The target is a DUF3461 domain-containing protein from Pseudomonadota.

Target sequence: MSALQSLGVKSLGNIDHYTVRSERDFDVLKIYHRREKGDLFQKSEKFKFHRSIKPQKDFSSDDYRQVSEVSPMLVKVMDELDTITQKDFVERNAKETILSDLRHLEKVVANKVAEIEQQLEKL

Starting minibinder sequence: SEEEKVIQRIINEFYKLLRALKKRKLSGRQVRIVYEAFRPLFASLMKIIRFLGDMRFFRELSNFIADFEDFLEEKEAQ

Backbone model:
């Protein structure tokens, strides 16, 4: 059974991307599903993963400081999510096109932000 | 790297957008329309960042998206 199945994720075939927001004591994983026809908004599911607090020796002194570590379960879940969500890049040799894709994305984002800013100025 | 420079410029544009939205008295519906227009762009950048394995940008973009979604939820609750 996969780590994603153990979490109870509703649909593994409809995962688009994910985010992880780091809090002091936990990380919040948010899994975004692809929009289906007729949906106005993207569906998402949230999961919390508690961090382990571990002492780490401070190299500048003989004292220890507390550091938080990501849950091992979240690491496994992220590895599975990466496999699912990176399929297109592997199949297309996406590494060779990354910079081109980024430059195209930059242009689209900048144009759309400028459009919104212009609309806001009319309010 | 050049990839990192471009990623940072895109994230900076996203910050610029959110700041501009916060300066105006927008309804939740207006904020939702903008969020939905940008959501595919957030997704596209996230997929590239995850492929590159850049944990710093992954955390930064994750935090930004969560901040935008928090702002949207606050406006929709009004």
């Amino acid at each position: 059974m996969s780590a994603l199945q153990s979490l109870g994720v509703k649909s593994l075939g409809n995962i688009d991307h994910y985010t992880v927001r780091s809090e002091r004591d936990f990380d919040v994983l948010k899994i975004y599903h692809r929009r289906e026809k007729g949906d106005l908004f993207q569906k998402s599911e949230k999961f919390k993963f508690h961090r382990s607090i571990k002492p780490q020796k401070d190299f500048s002194s003989d004292d220890y400081r507390q550091v938080s570590e990501v849950s091992p379960m979240l690491v496994k879940v992220m590895d599975e999510l990466d496999t699912i969500t990176q399929k297109d890049f592997v199949e297309r040799n996406a590494k060779e096109t990354i910079l081109s894709d980024l430059r195209h994305l930059e242009k689209v984002v900048a144009n759309k932000v400028a459009e919104i800013e212009q609309q806001l100025e009319k309010l | 790297s050049e990839e990192e420079k471009v990623i940072q410029r895109i994230i900076n544009e996203f910050y610029k957008l959110l700041r501009a939205l916060k300066k105006r008295k927008l309804s939740g519906r207006q904020v939702r329309i903008v969020y939905e227009a940008f959501r595919p762009l957030f997704a596209s950048l996230m997929k590239i960042i995850r492929f590159l394995g850049d944990m710093r940008f992954f955390r930064e973009l994750s935090n930004f998206i969560a901040d935008f979604e928090d702002f949207l939820e606050e406006k929709e609750a009004q």

All structures and outcomes described here come from computation, and none has been measured by experiment.

## Mutant 1

S44A and M46S alter the binder's second helix, where S44 rests against target L105 and M46 grazes target Y18 and T19. Benchmarked against the starting design, the mutant ranks about equally for predicted binding, so the start remains the parent, the design on which further swaps are made. A44 keeps the L105 contact, suggesting that the hydroxyl is dispensable, and S46 hydrogen-bonds to the backbone of target Y18.

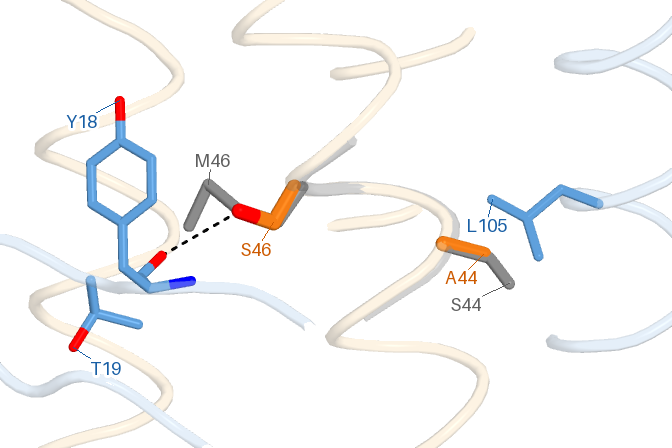
S44A and M46S beside target Y18, T19 and L105, with old side chains gray, new ones orange and target residues blue. Here and below, any dashes link polar atoms that lie close in one sampled model; the text goes by what most predictions agree on, which may be fewer bonds.

## Mutant 2

The swaps are F14W, A43L and R50N. F14 touches target V109 and A43 target H17, while R50 hydrogen-bonds to target Y18 and forms a salt bridge with target D82. The predicted stability of the complex is essentially unchanged, and the parent stays. Both larger side chains keep the same partners. N50 hydrogen-bonds to D82, perhaps compensating for the lost bridge.

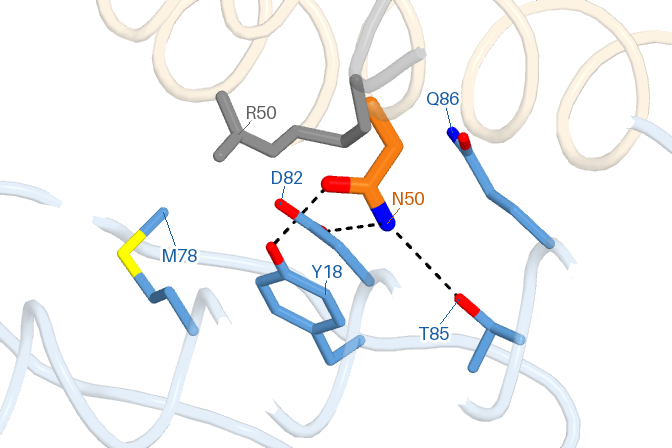
R50N beside target Y18, D82 and Q86.

## Mutant 3

E13Q changes a first-helix residue lying on target V109 and A110, and R24E a loop residue bonded to the backbone of target L120. The mutant is expected to bind about as strongly as the parent, and is set aside. Q13 keeps its neighbors, while E24 exchanges the hydrogen bond for contact with target L123, apparently an even trade.

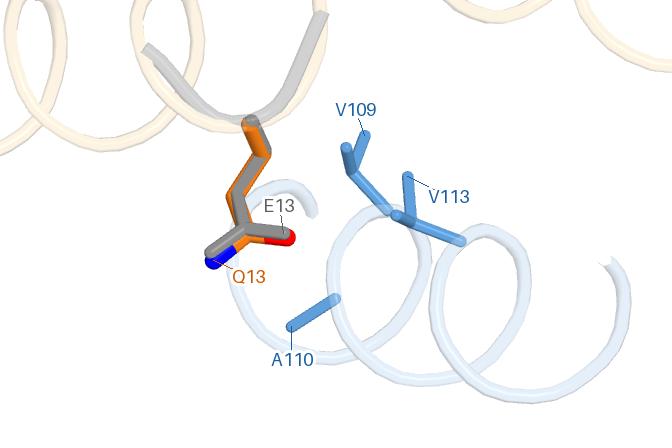
E13Q beside target V109, A110 and V113.

## Mutant 4

E13L replaces the same glutamate, and F51I replaces a second-helix ring lying against target Q86, F89 and I98. Against the target, the mutant is predicted to perform better than the parent, and takes its place. L13 still meets target V109 and A110, whereas I51 reaches only Q86. Leucine may suit that nonpolar patch, but neither swap is tested alone.

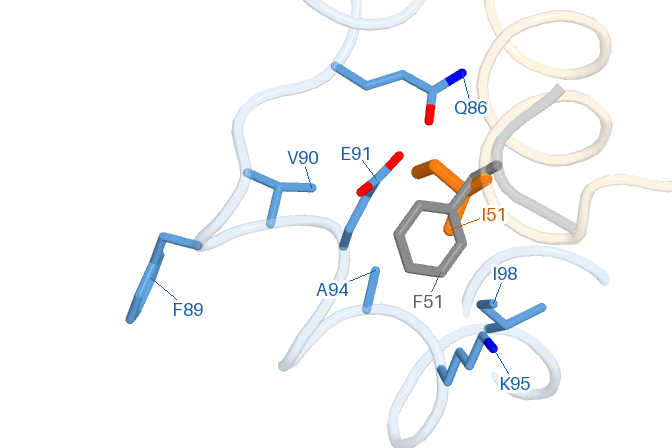
F51I beside target Q86, F89 and I98.

## Mutant 5

F38M, S44K and I51F all fall in the second helix. F38 spans target K112, V113 and I116, S44 meets target L105, and I51 meets target Q86. Together the swaps are expected to disfavor binding, and are dropped. F51 reaches target F89, A94 and I98, but M38 loses V113 and K44 brings a charge beside L105. Either could outweigh the ring's added packing.

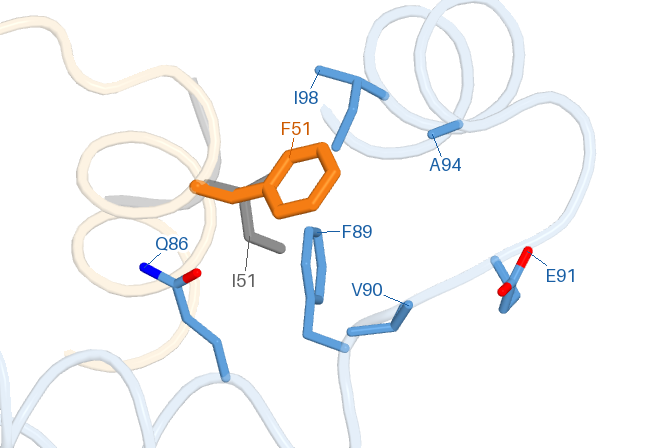
I51F beside target F89, A94 and I98.

## Mutant 6

L41G removes a second-helix side chain nestled among target L105, V108, V109 and K112. It comes with I51Y, beside target Q86, and M55L, at a third-helix residue grazing target M78. The predicted effect on affinity is detrimental, so the parent stands. Y51 meets target F89, V90 and I98, but G41 only brushes L105 and L55 has no lasting partner. Glycine probably leaves a gap and may loosen the helix.

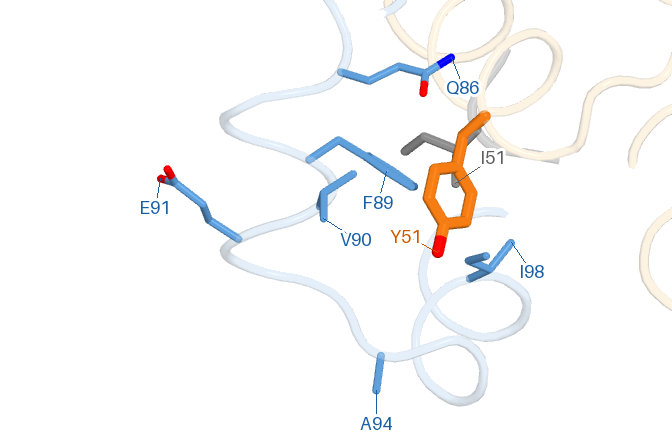
I51Y beside target F89, V90 and I98.

## Mutant 7

This mutant combines L52S, S62V and D67N. L52 touches target I98; in the third helix, S62 bonds to the backbone of target V20 and D67 pairs with target R21. Compared with the parent, it ranks about level for predicted binding and is not kept. None of the new residues holds a steady contact, so the contacts do not explain the tie.

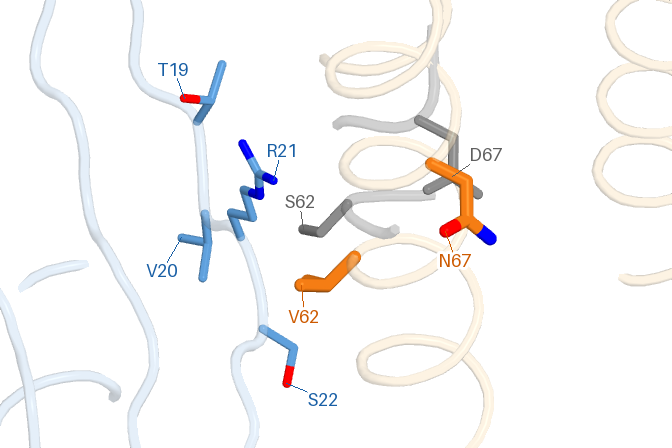
S62V and D67N beside target T19, V20 and R21.

## Mutant 8

L26Y enlarges a loop residue on target L120, and R50E reverses the charge facing target D82. The swaps are predicted to destabilize the complex, and are discarded. Y26 adds a hydrogen bond to the L120 backbone and reaches target L123, but E50 loses all of the arginine's partners. Repulsion from D82 is a plausible cause, consistent with the tolerance of neutral asparagine in mutant 2.

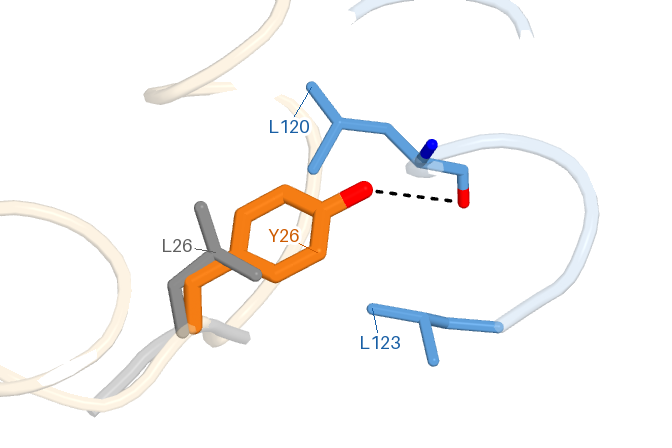
L26Y beside target L120 and L123, with the old binder laid onto the new pose.

## Mutant 9

The swaps are M46L, I51F and A66G. M46 skims target Y18 and T19, I51 touches target Q86, and A66 rests on target R21. The mutant is predicted to bind more strongly, and becomes the parent. L46 settles against target H17 and T19, and F51 against target Q86, F89, K95 and I98, while G66 hardly reaches R21. Fuller packing along the second helix is the likely reason, though the credit cannot be divided.

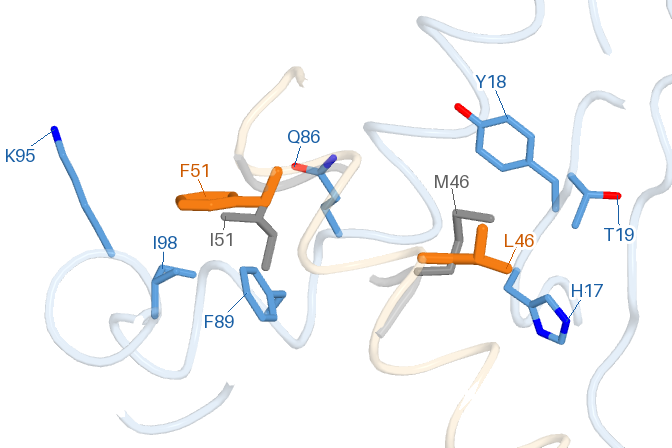
I51F and M46L beside target H17, T19, F89, K95 and I98.

## Mutant 10

I10S and F14Y alter the first helix, and D70Y the third. I10 sits among target L105, E106 and V109, F14 also touches V109, and D70 pairs with target R21. In the model, the mutant performs far worse than the parent and is rejected. Y14 keeps its contact, but S10 merely grazes E106 and Y70 has no steady partner. Lost nonpolar packing and the lost salt bridge may both contribute.

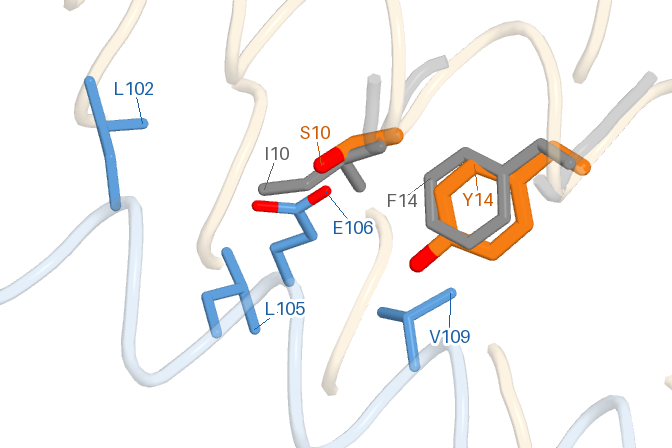
I10S and F14Y beside target L105, E106 and V109.

## Mutant 11

L45M changes a second-helix contact with target L105, F51H the ring beside target F89, K95 and I98, and E69Q a third-helix acid bonded to target K30 and Y32. The set is predicted to disfavor binding strongly, and the parent stays. M45 adds target L102, H51 retains only F89 and I98, and Q69 offers hydrogen bonds without the salt bridge to K30. The more polar ring and the missing charge are both plausible costs.

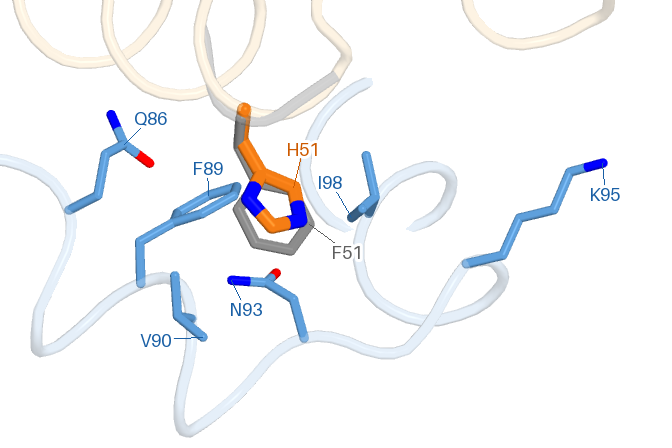
F51H beside target F89, K95 and I98.

## Mutant 12

The swaps are S1D, M55K and N63D. S1 has no regular partner, M55 lies on target M78, and N63 hydrogen-bonds to the backbone of target S22. The expected effect on affinity is detrimental, and none is kept. D1 stays free, K55 leaves M78, and D63 loses the hydrogen bond. The cost therefore seems to lie with the third-helix swaps, where charges replace neutral contacts.

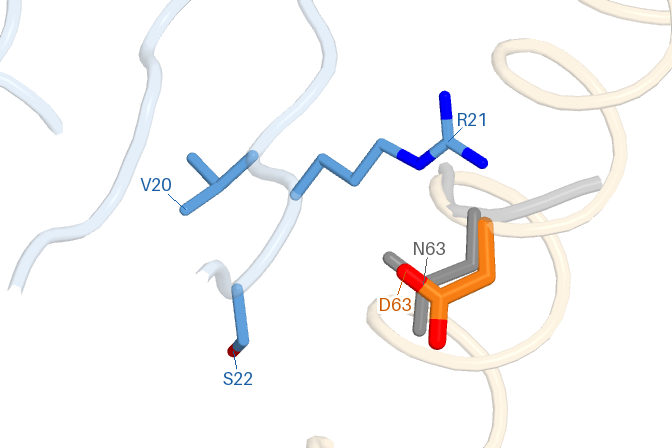
N63D beside target V20, R21 and S22.

## Mutant 13

L13E returns glutamate to target V109 and A110. R39S removes an arginine bonded to target Q42 but close to the like charge of target R35, and L41D puts an acid among target L105, V108, V109 and K112. Benchmarked against the parent, the mutant ranks higher for predicted binding and replaces it.

E13 keeps the same neighbors, and S39 only brushes Q42. D41 gives up V108 but forms a salt bridge with K112, while binder E36 now pairs with target R35. Better charge matching is the likely explanation, although no swap is isolated. Leucine at binder position 13 appears not to be essential.

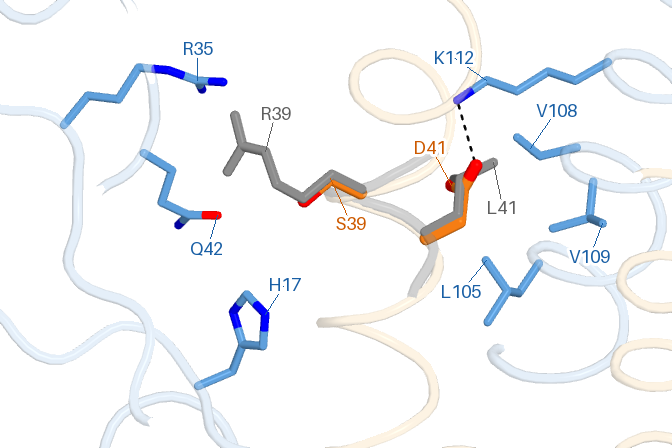
L41D and R39S beside target R35, Q42, L105, V109 and K112.

## Mutant 14

E2D shortens a first-helix acid paired with target R103, F51L replaces the ring on target F89, K95 and I98, and E69Q neutralizes the partner of target K30. The modelled complex is greatly destabilized, so the parent stands. D2 and Q69 lose their salt bridges, L51 loses K95, and binder K47 no longer bridges to target D16. These losses probably add up; E69Q also features in the steep decline of mutant 11.

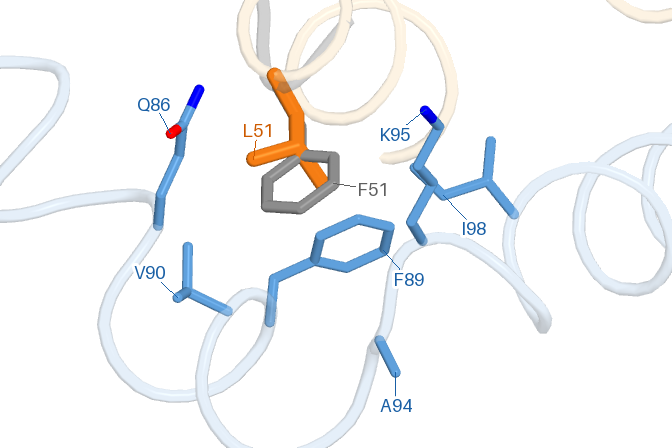
F51L beside target F89, K95 and I98.

## Mutant 15

This mutant carries R24K, L46A and R59L. R24 holds target L120, L46 covers target H17 and T19, and R59 hydrogen-bonds to target S22 and pairs with target D27. The mutant is predicted to bind less strongly than the parent, and is dropped. K24 preserves the arginine's contacts, but A46 only skims target Y18, and L59 trades its polar bonds for contact with target V20. The latter two swaps are the likelier causes.

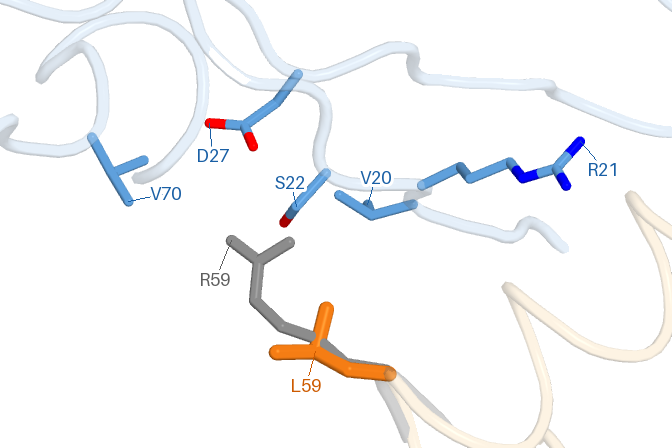
R59L beside target V20, S22 and D27.

## Mutant 16

F51A strips away the ring lying on target F89, K95 and I98, and D70E lengthens an acid paired with target R21. Against the target, the mutant is computed to perform worse than the parent, which is retained. A51 touches only F89. E70 keeps its bridge but approaches the like charge of target E23, so reduced packing, repulsion or both may be responsible.

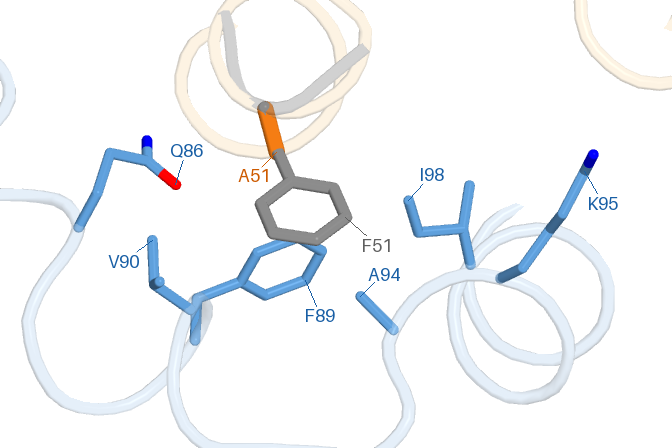
F51A beside target F89, K95 and I98.

## Mutant 17

The swaps are E3H, L45F and F51Q. E3 touches target L102, L45 target L105, and F51 target F89, K95 and I98. They are predicted to disfavor binding heavily, and are discarded. H3 gains target K95 and L99, and F45 gains L102, but Q51 makes only glancing contact. Binder F38 also loses target I116, and binder I48 loses F89. Glutamine may suit this largely nonpolar patch poorly, and the bulkier F45 may disturb the fit.

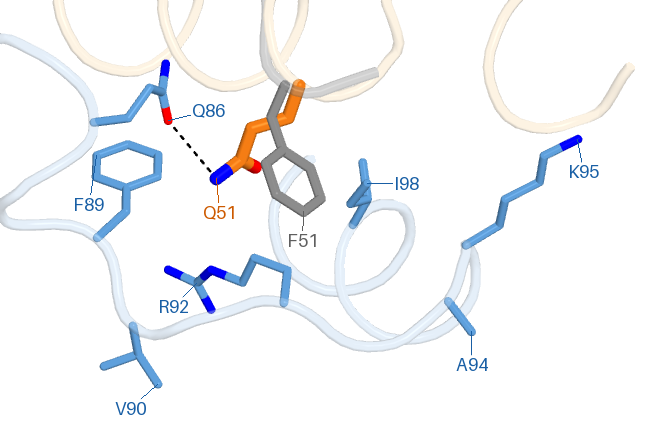
F51Q beside target Q86, F89 and I98.

## Mutant 18

K47Q and R59Q neutralize residues that form salt bridges with target D16 and D27, respectively. The predicted effect on affinity is detrimental, and the parent stays. Q47 bonds to the backbone of target T85 and touches target F89, and Q59 keeps the hydrogen bond to target S22, but both bridges are gone. Neutral hydrogen bonds apparently cannot make up for the combined loss.

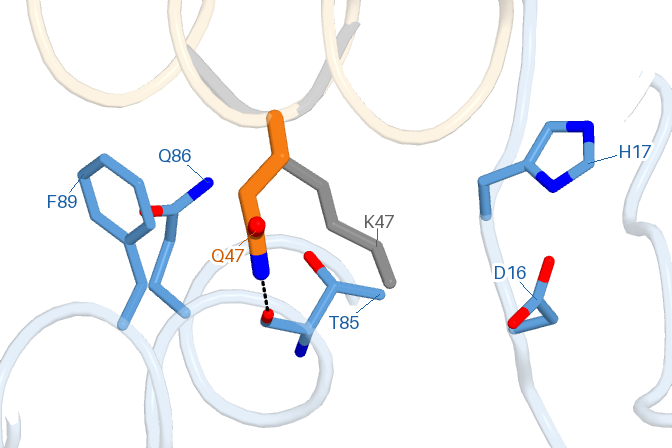
K47Q beside target D16, T85, Q86 and F89.

## The resulting design

The best design overall is mutant 13, which ranks far above the start in predicted binding. It differs from the start by R39S, L41D, M46L and A66G, since positions 13 and 51 have returned to their original residues.

Final sequence: SEEEKVIQRIINEFYKLLRALKKRKLSGRQVRIVYEAFSPDFASLLKIIRFLGDMRFFRELSNFIGDFEDFLEEKEAQ

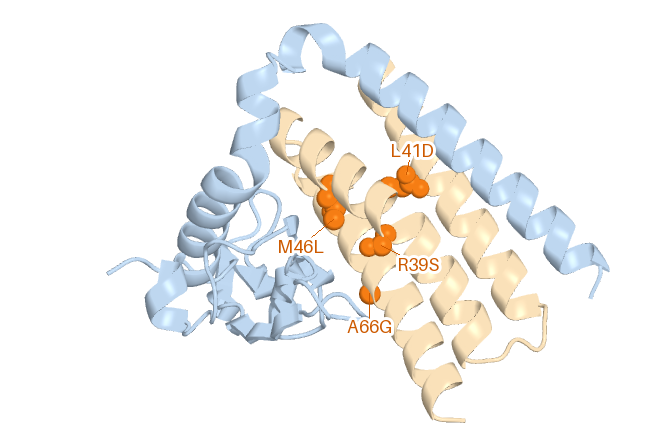
The whole final complex, with the target pale blue, the binder pale orange and side chains that differ from the start as orange spheres.

## What the target wants from a binder

The predictions favor nonpolar side chains along the target's helical surface from F89 to I116, supplied by binder I10, F38, L45 and F51. Binder L46 extends this packing to target H17 and T19, and binder M55 to target M78. Position 51 appears to suit a large hydrophobic residue: phenylalanine and isoleucine each feature in an improved mutant, although the leucine mutant fares poorly alongside lost salt bridges. Because the swaps always come in groups, each preference is an inference.

Around this packing, the predictions favor matched charges. Acids at binder positions 2, 41, 69 and 70 face target R103, K112, K30 and R21, and bases at binder positions 47, 50 and 59 face target D16, D82 and D27. A small neutral residue at binder position 39 avoids a like charge near target R35.

On the binder, the predictions argue against very small side chains at 10, 41, 46 and 51, histidine or glutamine at 51, an acid at 50, lysine at 55, and neutralizing E69 or both K47 and R59.